The most distinctive residue of this site is a cysteine. It lies in the middle of a short target strand, with a valine on either side and a glutamate beyond each valine, so greasy and acidic groups alternate within a few residues. The target is a MoaD/ThiS family protein from Thermoprotei, a family of small sulfur carriers with a ubiquitin-like fold. The binder is a nanobody, which reaches its target mainly through three loops, CDR1, CDR2 and CDR3. Every structure and every outcome described here was computed; nothing was tested at the bench.

Target sequence: MRFCAELLGNLGRSTGGEVCVELEECVEVAEVVGRVLRALGIPLDPEELLVTGEEGEPLPAKVTTCQVGRVRIVRLYRGG

Starting nanobody: QVQLVESGGGLVQAGGSLRLSCAASGATGNIHAMTWFRQAPGKEREFVAAVTIGDGTTTYLPSVKGRFTISRDNAKNTVYLQMSSLKPEDTAVYYCGGGNVLPAKRDRDVDYWGQGTQVTVSS

Co-folded model of the target and the binder:
């Protein structure tokens, strides 16, 4: 199954905006996002990201790639 | 415009070795995996090996694992396929592919293709 992540903002500029992963089984989205960051060489922890559905909606904490096939990733910045 | 250019193909005796190169040029920012495929006459193109550009993770077709090694040189935007212990059944046109699917194991997963390089293994 294919799972795709759209990287927004400066993440999108440095990575071409989208990466997809072929998976043989359901995996928690949080785990797949970690794999994507490592595969792209992005040195950010999951705590530094917001991961949403395609329309910006929040996702359940343990949502899997069998429940959603596409997410958006945006970097969280410290508020002022 | 992205261009992928293969080189290093040729005629070799069974048991021999070849190293293929694939140089990527142009707007390569959306290339996160580079992949080798091959196509023998009358057969469908098949996956051989892939490497993830950012972390170096590799994937191999089982029948070539242990004989072929894919590697990368990110400074030159080039990947290599070191082929050893070559067999007549390895005879094919070898294609380099690139794209944003990890790993890119199917033709539809590849956004950019090279023109291919012929490898012929004689007995």
């Amino acid at each position: 199954m294919r799972f795709c992540a759209e990287l927004l903002g400066n993440l999108g500029r440095s990575t071409g905006g989208e990466v997809c992963v072929e998976l043989e089984e359901c995996v928690e989205v949080a785990e797949v996002v970690g794999r994507v960051l490592r595969a792209l060489g992005i040195p950010l922890d999951p705590e530094e990201l917001l991961v949403t559905g395609e329309e910006g909606e929040p996702l359940p904490a343990k949502v899997t790639t069998c429940q959603v096939g596409r997410v958006r990733i945006v970097r969280l910045y410290r508020g002022g | 415009q992205v261009q992928l250019v293969e080189s290093g193909g040729g005629l070799v005796q069974a048991g021999g070795s070849l190293r293929l190169s694939c140089a990527a040029s142009g707007a390569t920012g959306n290339i996160h995996a580079m992949t080798w495929f091959r196509q023998a006459p009358g057969k469908e193109r098949e996956f051989v090996a892939a490497v993830t550009i950012g972390d170096g993770t590799t994937t191999y077709l089982p029948s070539v694992k242990g004989r072929f090694t894919i590697s990368r040189d990110n400074a030159k935007n080039t990947v290599y396929l070191q082929m050893s212990s070559l067999k007549p059944e390895d005879t094919a046109v070898y294609y380099c592919g690139g794209g944003n699917v990890l790993p890119a194991k199917r033709d539809r997963d590849v956004d950019y293709w090279g023109q291919g390089t012929q490898v012929t293994v004689s007995s």

Residues are numbered sequentially along each chain as shown, not by an antibody scheme.

In the starting model, CDR3 ran along the target strand from Glu18 to Glu22. The binder's Asn100 and Leu102 made backbone hydrogen bonds there, and Leu102 also rested on the target's Val19. Binder Asp109 formed a salt bridge with target Arg2. In CDR1, His32 sat among the target's Thr15, Val19 and Leu40, while CDR2 covered Arg38 and Ala39 at the end of a helix. This design was the first reference.

## Trial 1: T52N

The mutation T52N, in CDR2, was predicted to diminish binding, and the reference stayed as it was. Thr52 had rested against the target's Ala39, whereas the model could not place Asn52 with any confidence. A plausible reason is polarity: asparagine lacks threonine's methyl group and offers less to a small, nonpolar alanine.

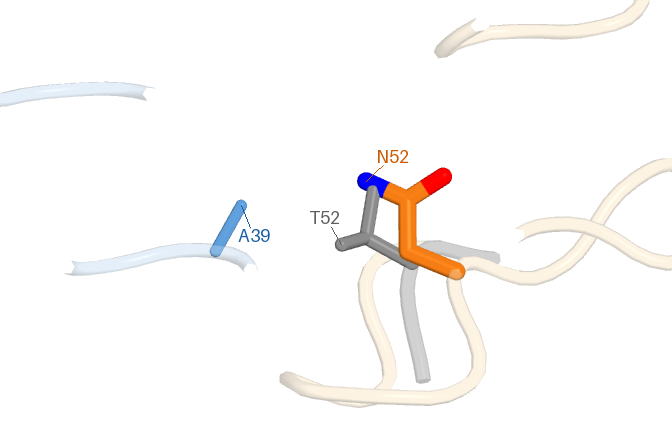
Close-up of T52N, with the old side chain in gray, the new one in orange and the target's Ala39 in blue. Dashes in these pictures mark polar contacts in a single prediction; some don't hold up in repeat predictions, and the text doesn't count them.

## Trial 2: N30T + D55Y + V101N

With these three mutations, one in each CDR, predicted affinity was much lower, and none was kept. Asn30 had made only glancing contact with the target's Thr15 and Gly16, Asp55 had lain against Arg38 and Ala39, and Val101 had covered Cys20 and Glu22. None of the replacements could be placed reliably. V101N put a polar group where a greasy one had been, which may have hurt, but the trial cannot divide the loss among the three.

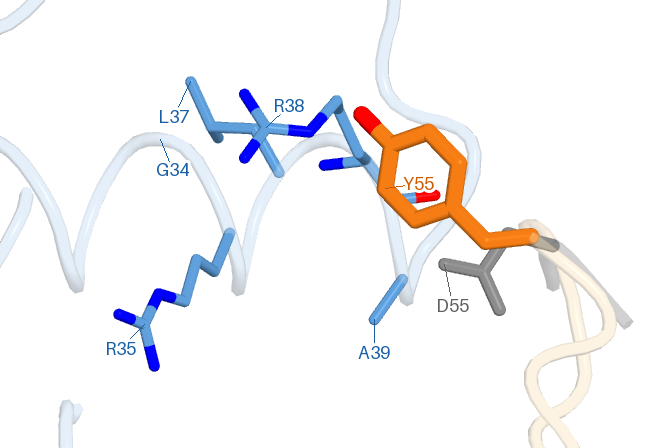
Close-up of D55Y, laid onto the earlier design's pose, with the target's Arg38 and Ala39 among the residues drawn.

## Trial 3: N100L

The modelled interaction became far weaker with this single CDR3 mutation, so the reference was unchanged. The side chain of Asn100 had hydrogen-bonded to the backbone of target Glu18, and its own backbone had bonded to that of Cys20. Leu100 had no dependable position in the model. Leucine's side chain cannot form hydrogen bonds, so the lost polar contact beside Glu18 is the likely cost.

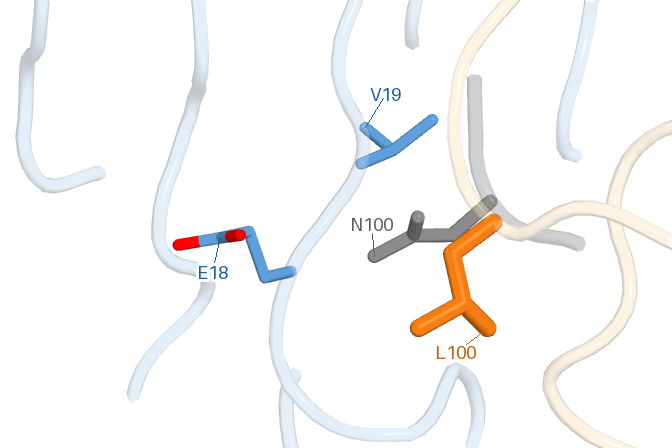
Close-up of N100L, laid onto the earlier design's pose, with the target's Glu18 and Val19.

## Trial 4: N100R

At the same position, arginine was predicted to boost binding, and N100R was carried forward in a new reference. Arg100 kept the backbone hydrogen bond with target Cys20, added a salt bridge to Glu18 and lay against both residues. The positive charge facing an acidic residue probably accounts for much of the gain. Elsewhere, His32 picked up a hydrogen bond to the backbone of Glu18, and Asn30 came to rest on Gly16.

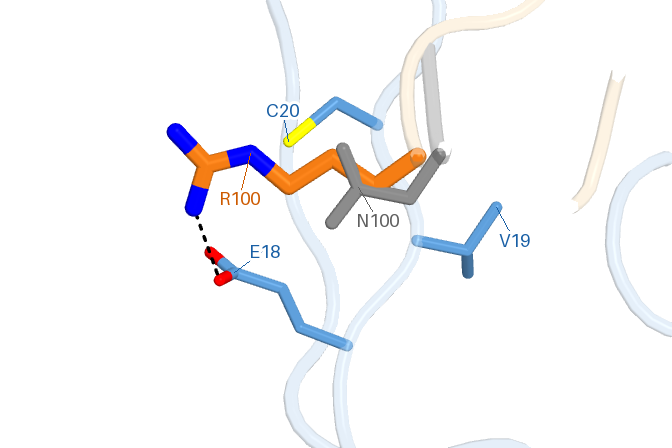
Close-up of N100R with the target's Glu18, Val19 and Cys20.

## Trial 5: D55Y

Tested alone, D55Y brought a large drop in predicted affinity, and the reference held. Asp55 had been touching the target's Ala39 and bonding to it backbone to backbone; Tyr55 was not placed with confidence. Tyrosine gives up a negative charge close to the basic Arg38, which may be part of the problem, though the reference model showed no salt bridge there.

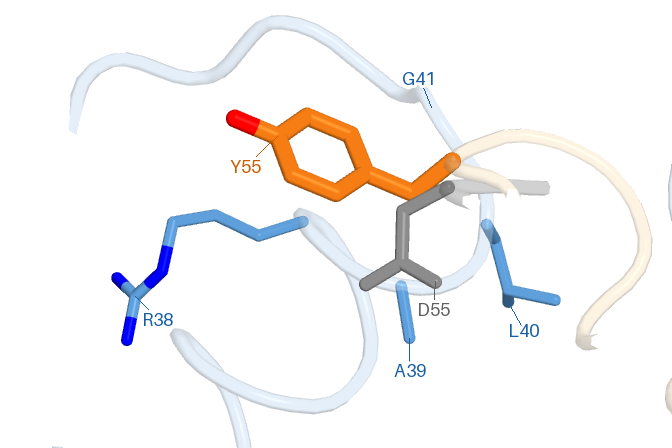
Close-up of D55Y with the target's Arg38, Ala39, Leu40 and Gly41.

## Trial 6: D109S

This CDR3 mutation was predicted to diminish binding severely, and Asp109 was retained. The aspartate had formed a salt bridge with target Arg2, even though it also sat near the acidic Glu22. Serine carries no charge, so it could not replace that pairing, and the model found no trustworthy place for it. The loss suggests that the attraction to Arg2 outweighed any repulsion from Glu22.

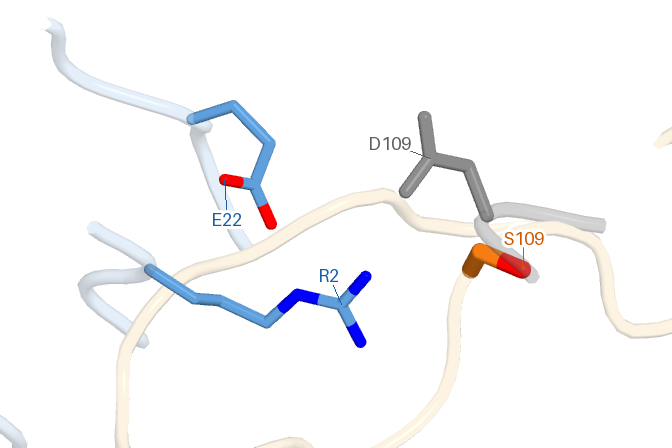
Close-up of D109S, laid onto the earlier design's pose, with the target's Arg2 and Glu22.

## Trial 7: N30S + D55Q + L102H

Together these mutations made the modelled interaction much weaker, and the reference did not change. Asn30 had hydrogen-bonded to the backbone of target Gly16, Asp55 had held Ala39, and Leu102 had been buried against Val19 and Val21 while its backbone bonded to Cys20 and Glu22. None of the new residues was positioned reliably. Histidine is more polar than leucine and a poorer match for two valines, but the trial does not isolate its share.

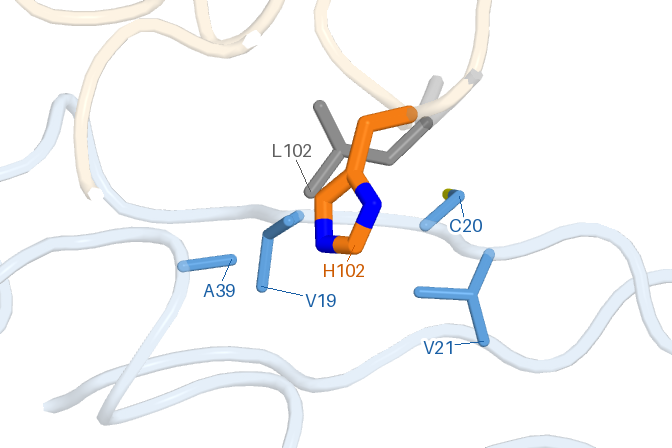
Close-up of L102H, laid onto the earlier design's pose, with the target's Val19, Cys20, Val21 and Ala39.

## Trial 8: R100N + L102V

Predicted affinity fell sharply for this CDR3 pair, and neither mutation was adopted. R100N undid the earlier gain, removing the salt bridge to target Glu18, while L102V shortened the side chain facing Val19 and Val21. The starting design already had Asn100 with Leu102 and trailed the reference by a smaller margin. That hints that Val102 added to the damage, perhaps by filling less space, although it was never tried alone.

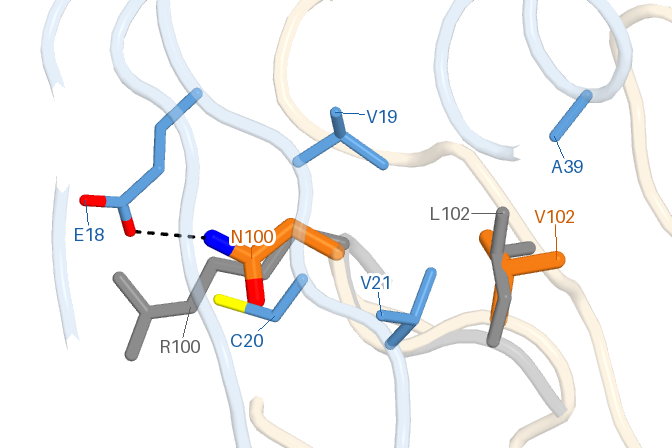
Close-up of L102V and R100N with the target's Glu18, Val19, Cys20, Val21 and Ala39.

## Trial 9: G54K + R106S

This pair was predicted to diminish binding, though less drastically, and the reference remained in place. Gly54 in CDR2 lost its backbone hydrogen bond with target Ala39, as did neighboring Asp55, while Lys54 leaned on Leu40 instead. In CDR3, Arg106 had bridged to Glu22, and Ser106 made no lasting contact. Losing that charge pair is a reasonable suspect, but either mutation could be responsible.

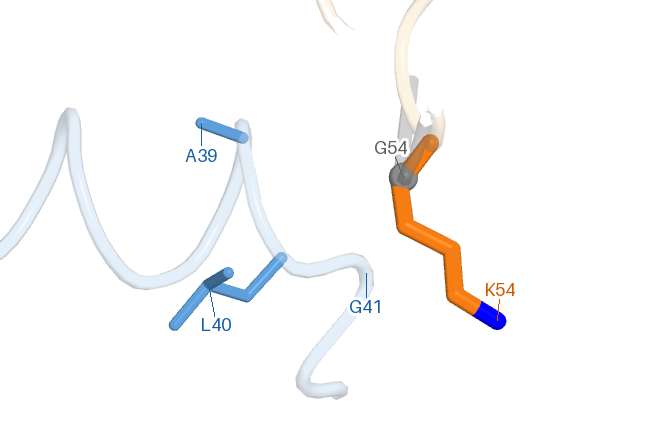
Close-up of G54K with the target's Ala39, Leu40 and Gly41.

## Trial 10: V101I

The modelled interaction was weaker with isoleucine, so Val101 stayed. Val101 had rested on target Arg2; Ile101 touched both Arg2 and Cys20, seemingly an improvement. Over in CDR2, however, Asp55 lost its backbone hydrogen bond with Ala39. Whether that accounts for the result is unclear, and the local contacts alone do not explain it.

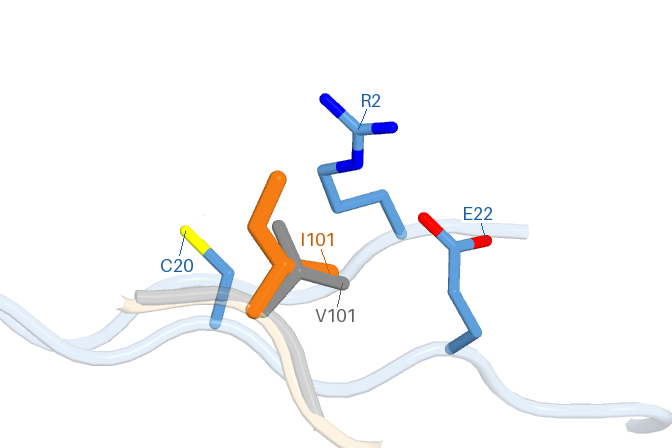
Close-up of V101I with the target's Arg2, Cys20 and Glu22.

## Trial 11: H32W

Tryptophan in CDR1 lowered predicted affinity, and His32 was kept. The histidine side chain had hydrogen-bonded to the backbone of target Thr15 and Glu18 while touching Thr15, Val19 and Leu40. Trp32 kept the bond to Glu18 and the two greasy contacts but lost Thr15 altogether. Contacts from Asn30, Arg100 and Val101 disappeared as well, possibly because the much larger ring system disturbed its surroundings.

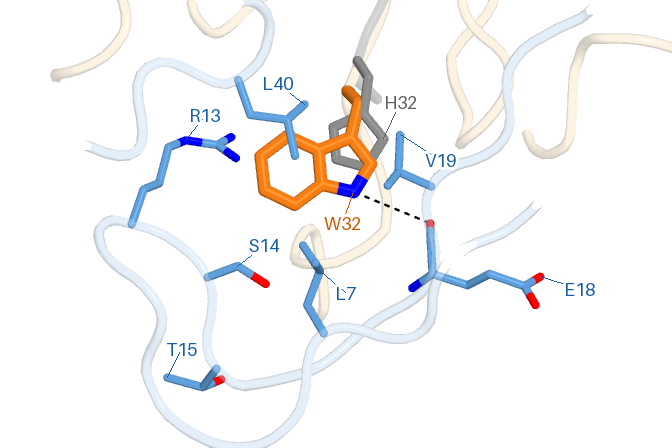
Close-up of H32W with the target's Thr15, Glu18, Val19 and Leu40 among the residues drawn.

## Trial 12: G29S

For this CDR1 mutation the prediction was essentially level with the reference, which was left as it was. Gly29 had only brushed the target's Thr15 and Gly16. Ser29 grazed those two plus Arg13 and Ser14, still without a firm contact. A small polar side chain at the rim of the interface seems to have had little to gain or lose.

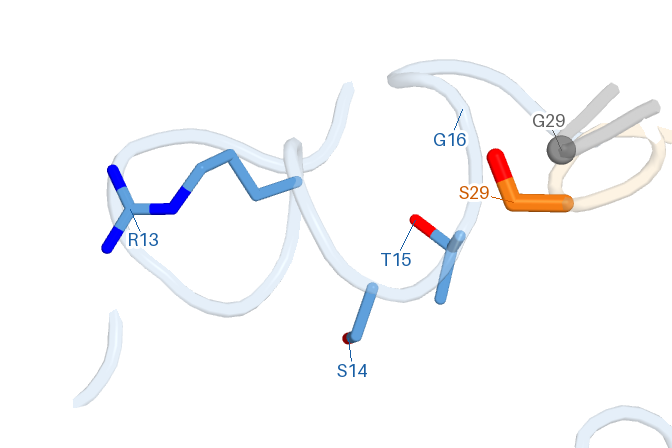
Close-up of G29S with the target's Arg13, Ser14, Thr15 and Gly16.

## Trial 13: G54S + D55N + D109F

This trio was predicted to weaken binding greatly, and all three mutations were dropped. Gly54 and Asp55 had both held target Ala39 through backbone hydrogen bonds, and Asp109 had bridged to Arg2. No replacement had a confident position. Phenylalanine cannot form a salt bridge with Arg2, which probably contributed, but the two CDR2 mutations may have done harm too.

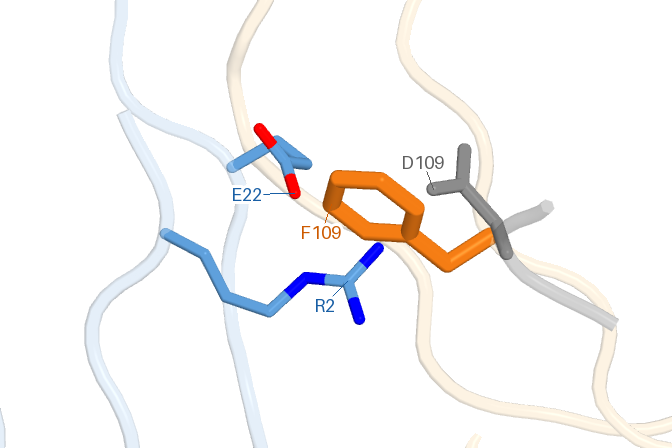
Close-up of D109F, laid onto the earlier design's pose, with the target's Arg2 and Glu22.

## Trial 14: G29S + R100S + R106D

Here again the modelled interaction became far weaker, and the reference survived intact. G29S had been neutral by itself, so suspicion falls on the CDR3 pair. R100S removed the positive charge facing target Glu18, and R106D replaced the partner of Glu22 with another acid, which should be repelled. The model placed neither confidently, and their separate costs remain unknown.

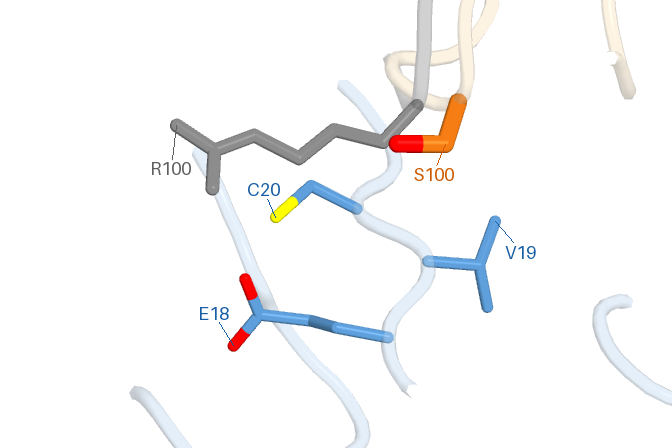
Close-up of R100S with the target's Glu18, Val19 and Cys20.

## Trial 15: G29K + L102I + R106K

This combination was predicted to boost binding, and all three mutations joined the reference. The contacts offer little explanation. Lys29 merely skimmed the target's Arg13 to Gly16, Ile102 kept its backbone bonds and its hold on Val19 but lost Val21, and Lys106 had no stable partner in this model. What can be said is that the swaps at 102 and 106 were conservative, preserving a greasy side chain and a positive charge. Credit cannot be assigned to any one of them.

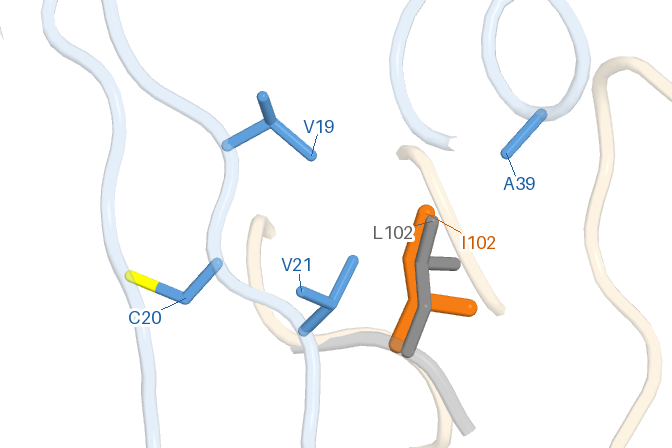
Close-up of L102I with the target's Val19, Cys20, Val21 and Ala39.

## Trial 16: K29Q + V101F

Predicted affinity rose again with this pair, and both mutations were carried into a new reference. Gln29 grazed the same target residues as Lys29 had. Phe101 kept Val101's contacts with Arg2 and Cys20 and extended to Val21, so its larger aromatic surface may have helped. Ile102 also reached Ala39. Because the two mutations came together, the share of each is uncertain.

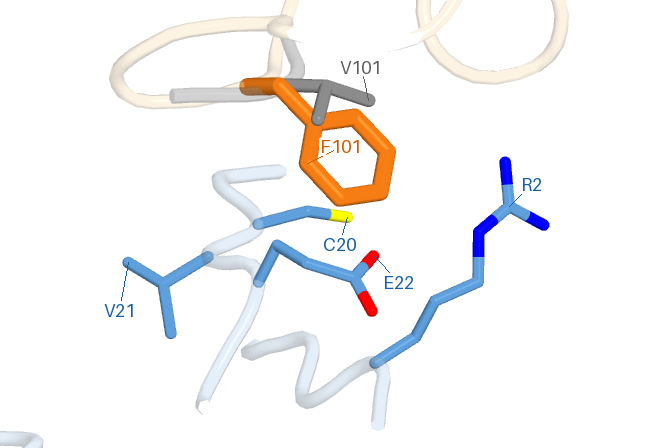
Close-up of V101F with the target's Arg2, Cys20, Val21 and Glu22.

## Trial 17: H32R + D55Y

The pair was predicted to diminish binding by a wide margin, and the reference was untouched. Yet the contacts looked respectable. Arg32 still bonded to the backbone of target Glu18 and gained a hydrogen bond to Ser14, though it lost Thr15, and Tyr55 kept both of Asp55's contacts with Ala39. These contacts do not account for so large a loss. D55Y had been costly alone, which makes it a likely contributor.

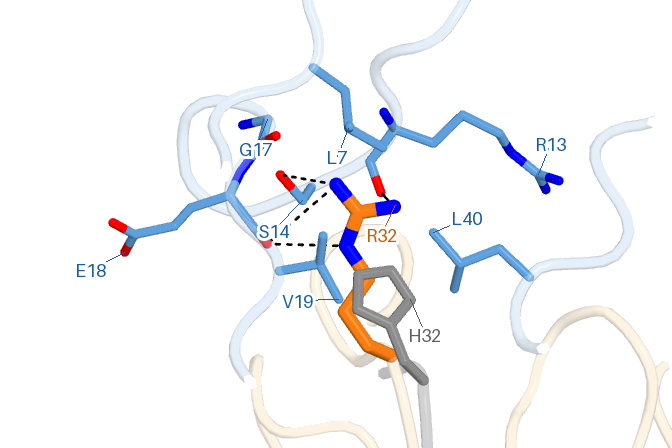
Close-up of H32R with the target's Ser14, Glu18, Val19 and Leu40 among the residues drawn.

## Trial 18: K106L

This single CDR3 mutation sharply reduced predicted affinity, and Lys106 stayed. In the reference, Lys106 formed a salt bridge with target Glu22. Leucine has no charge to offer that glutamate, and the model could not settle it anywhere with confidence. The loss of the charge pair is the simplest explanation.

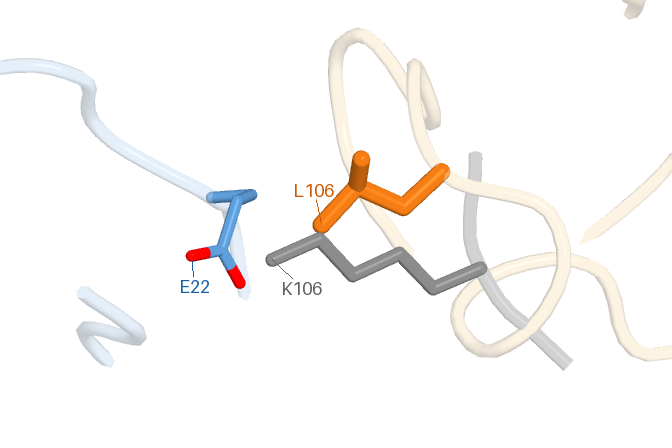
Close-up of K106L with the target's Glu22.

## The final design

The best design overall was the reference set in trial 16, which differed from the start by G29Q + N100R + V101F + L102I + R106K. Its predicted affinity was much higher than the starting design's, although the model was only moderately confident of the interface.

Final nanobody: QVQLVESGGGLVQAGGSLRLSCAASGATQNIHAMTWFRQAPGKEREFVAAVTIGDGTTTYLPSVKGRFTISRDNAKNTVYLQMSSLKPEDTAVYYCGGGRFIPAKKDRDVDYWGQGTQVTVSS

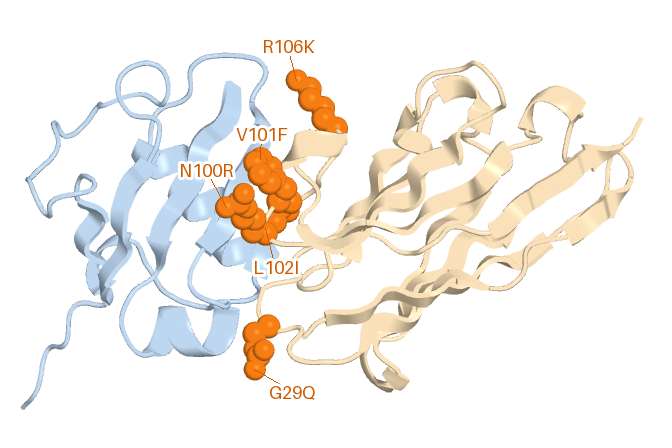
The whole final complex, with the target in pale blue, the binder in pale orange and the side chains that differ from the start as orange spheres.

## What this target wants from a binder

The predictions favored a CDR3 that lies along the target's Glu18 to Glu22 strand and matches its alternating character. Position 100 called for a positive charge: arginine facing Glu18 improved on asparagine, while leucine was costly. Position 106 also favored a positive charge near Glu22. Lysine was part of a successful combination, and replacing it with leucine alone was very damaging. Position 109 needed an acid for Arg2, since serine alone cost a great deal.

Between those charges, the strand favored greasy side chains. Phenylalanine at 101 and isoleucine at 102 both arrived in improved combinations, so their individual worth is unproven. Greasiness was not enough by itself, because isoleucine at 101 was worse than valine when tried in an earlier reference. Polar residues at 101 and 102 appeared only in combinations that failed.

In CDR2, the predictions favored keeping Thr52 and Asp55 beside Ala39. Tyrosine at 55 was harmful alone, and glutamine and asparagine appeared only in failed combinations. Gly54 is best left alone too, though its replacements were never isolated. In CDR1, His32 outperformed tryptophan, while position 29 tolerated change. Above all, the predictions advise against removing a charge that already faces its opposite on the target.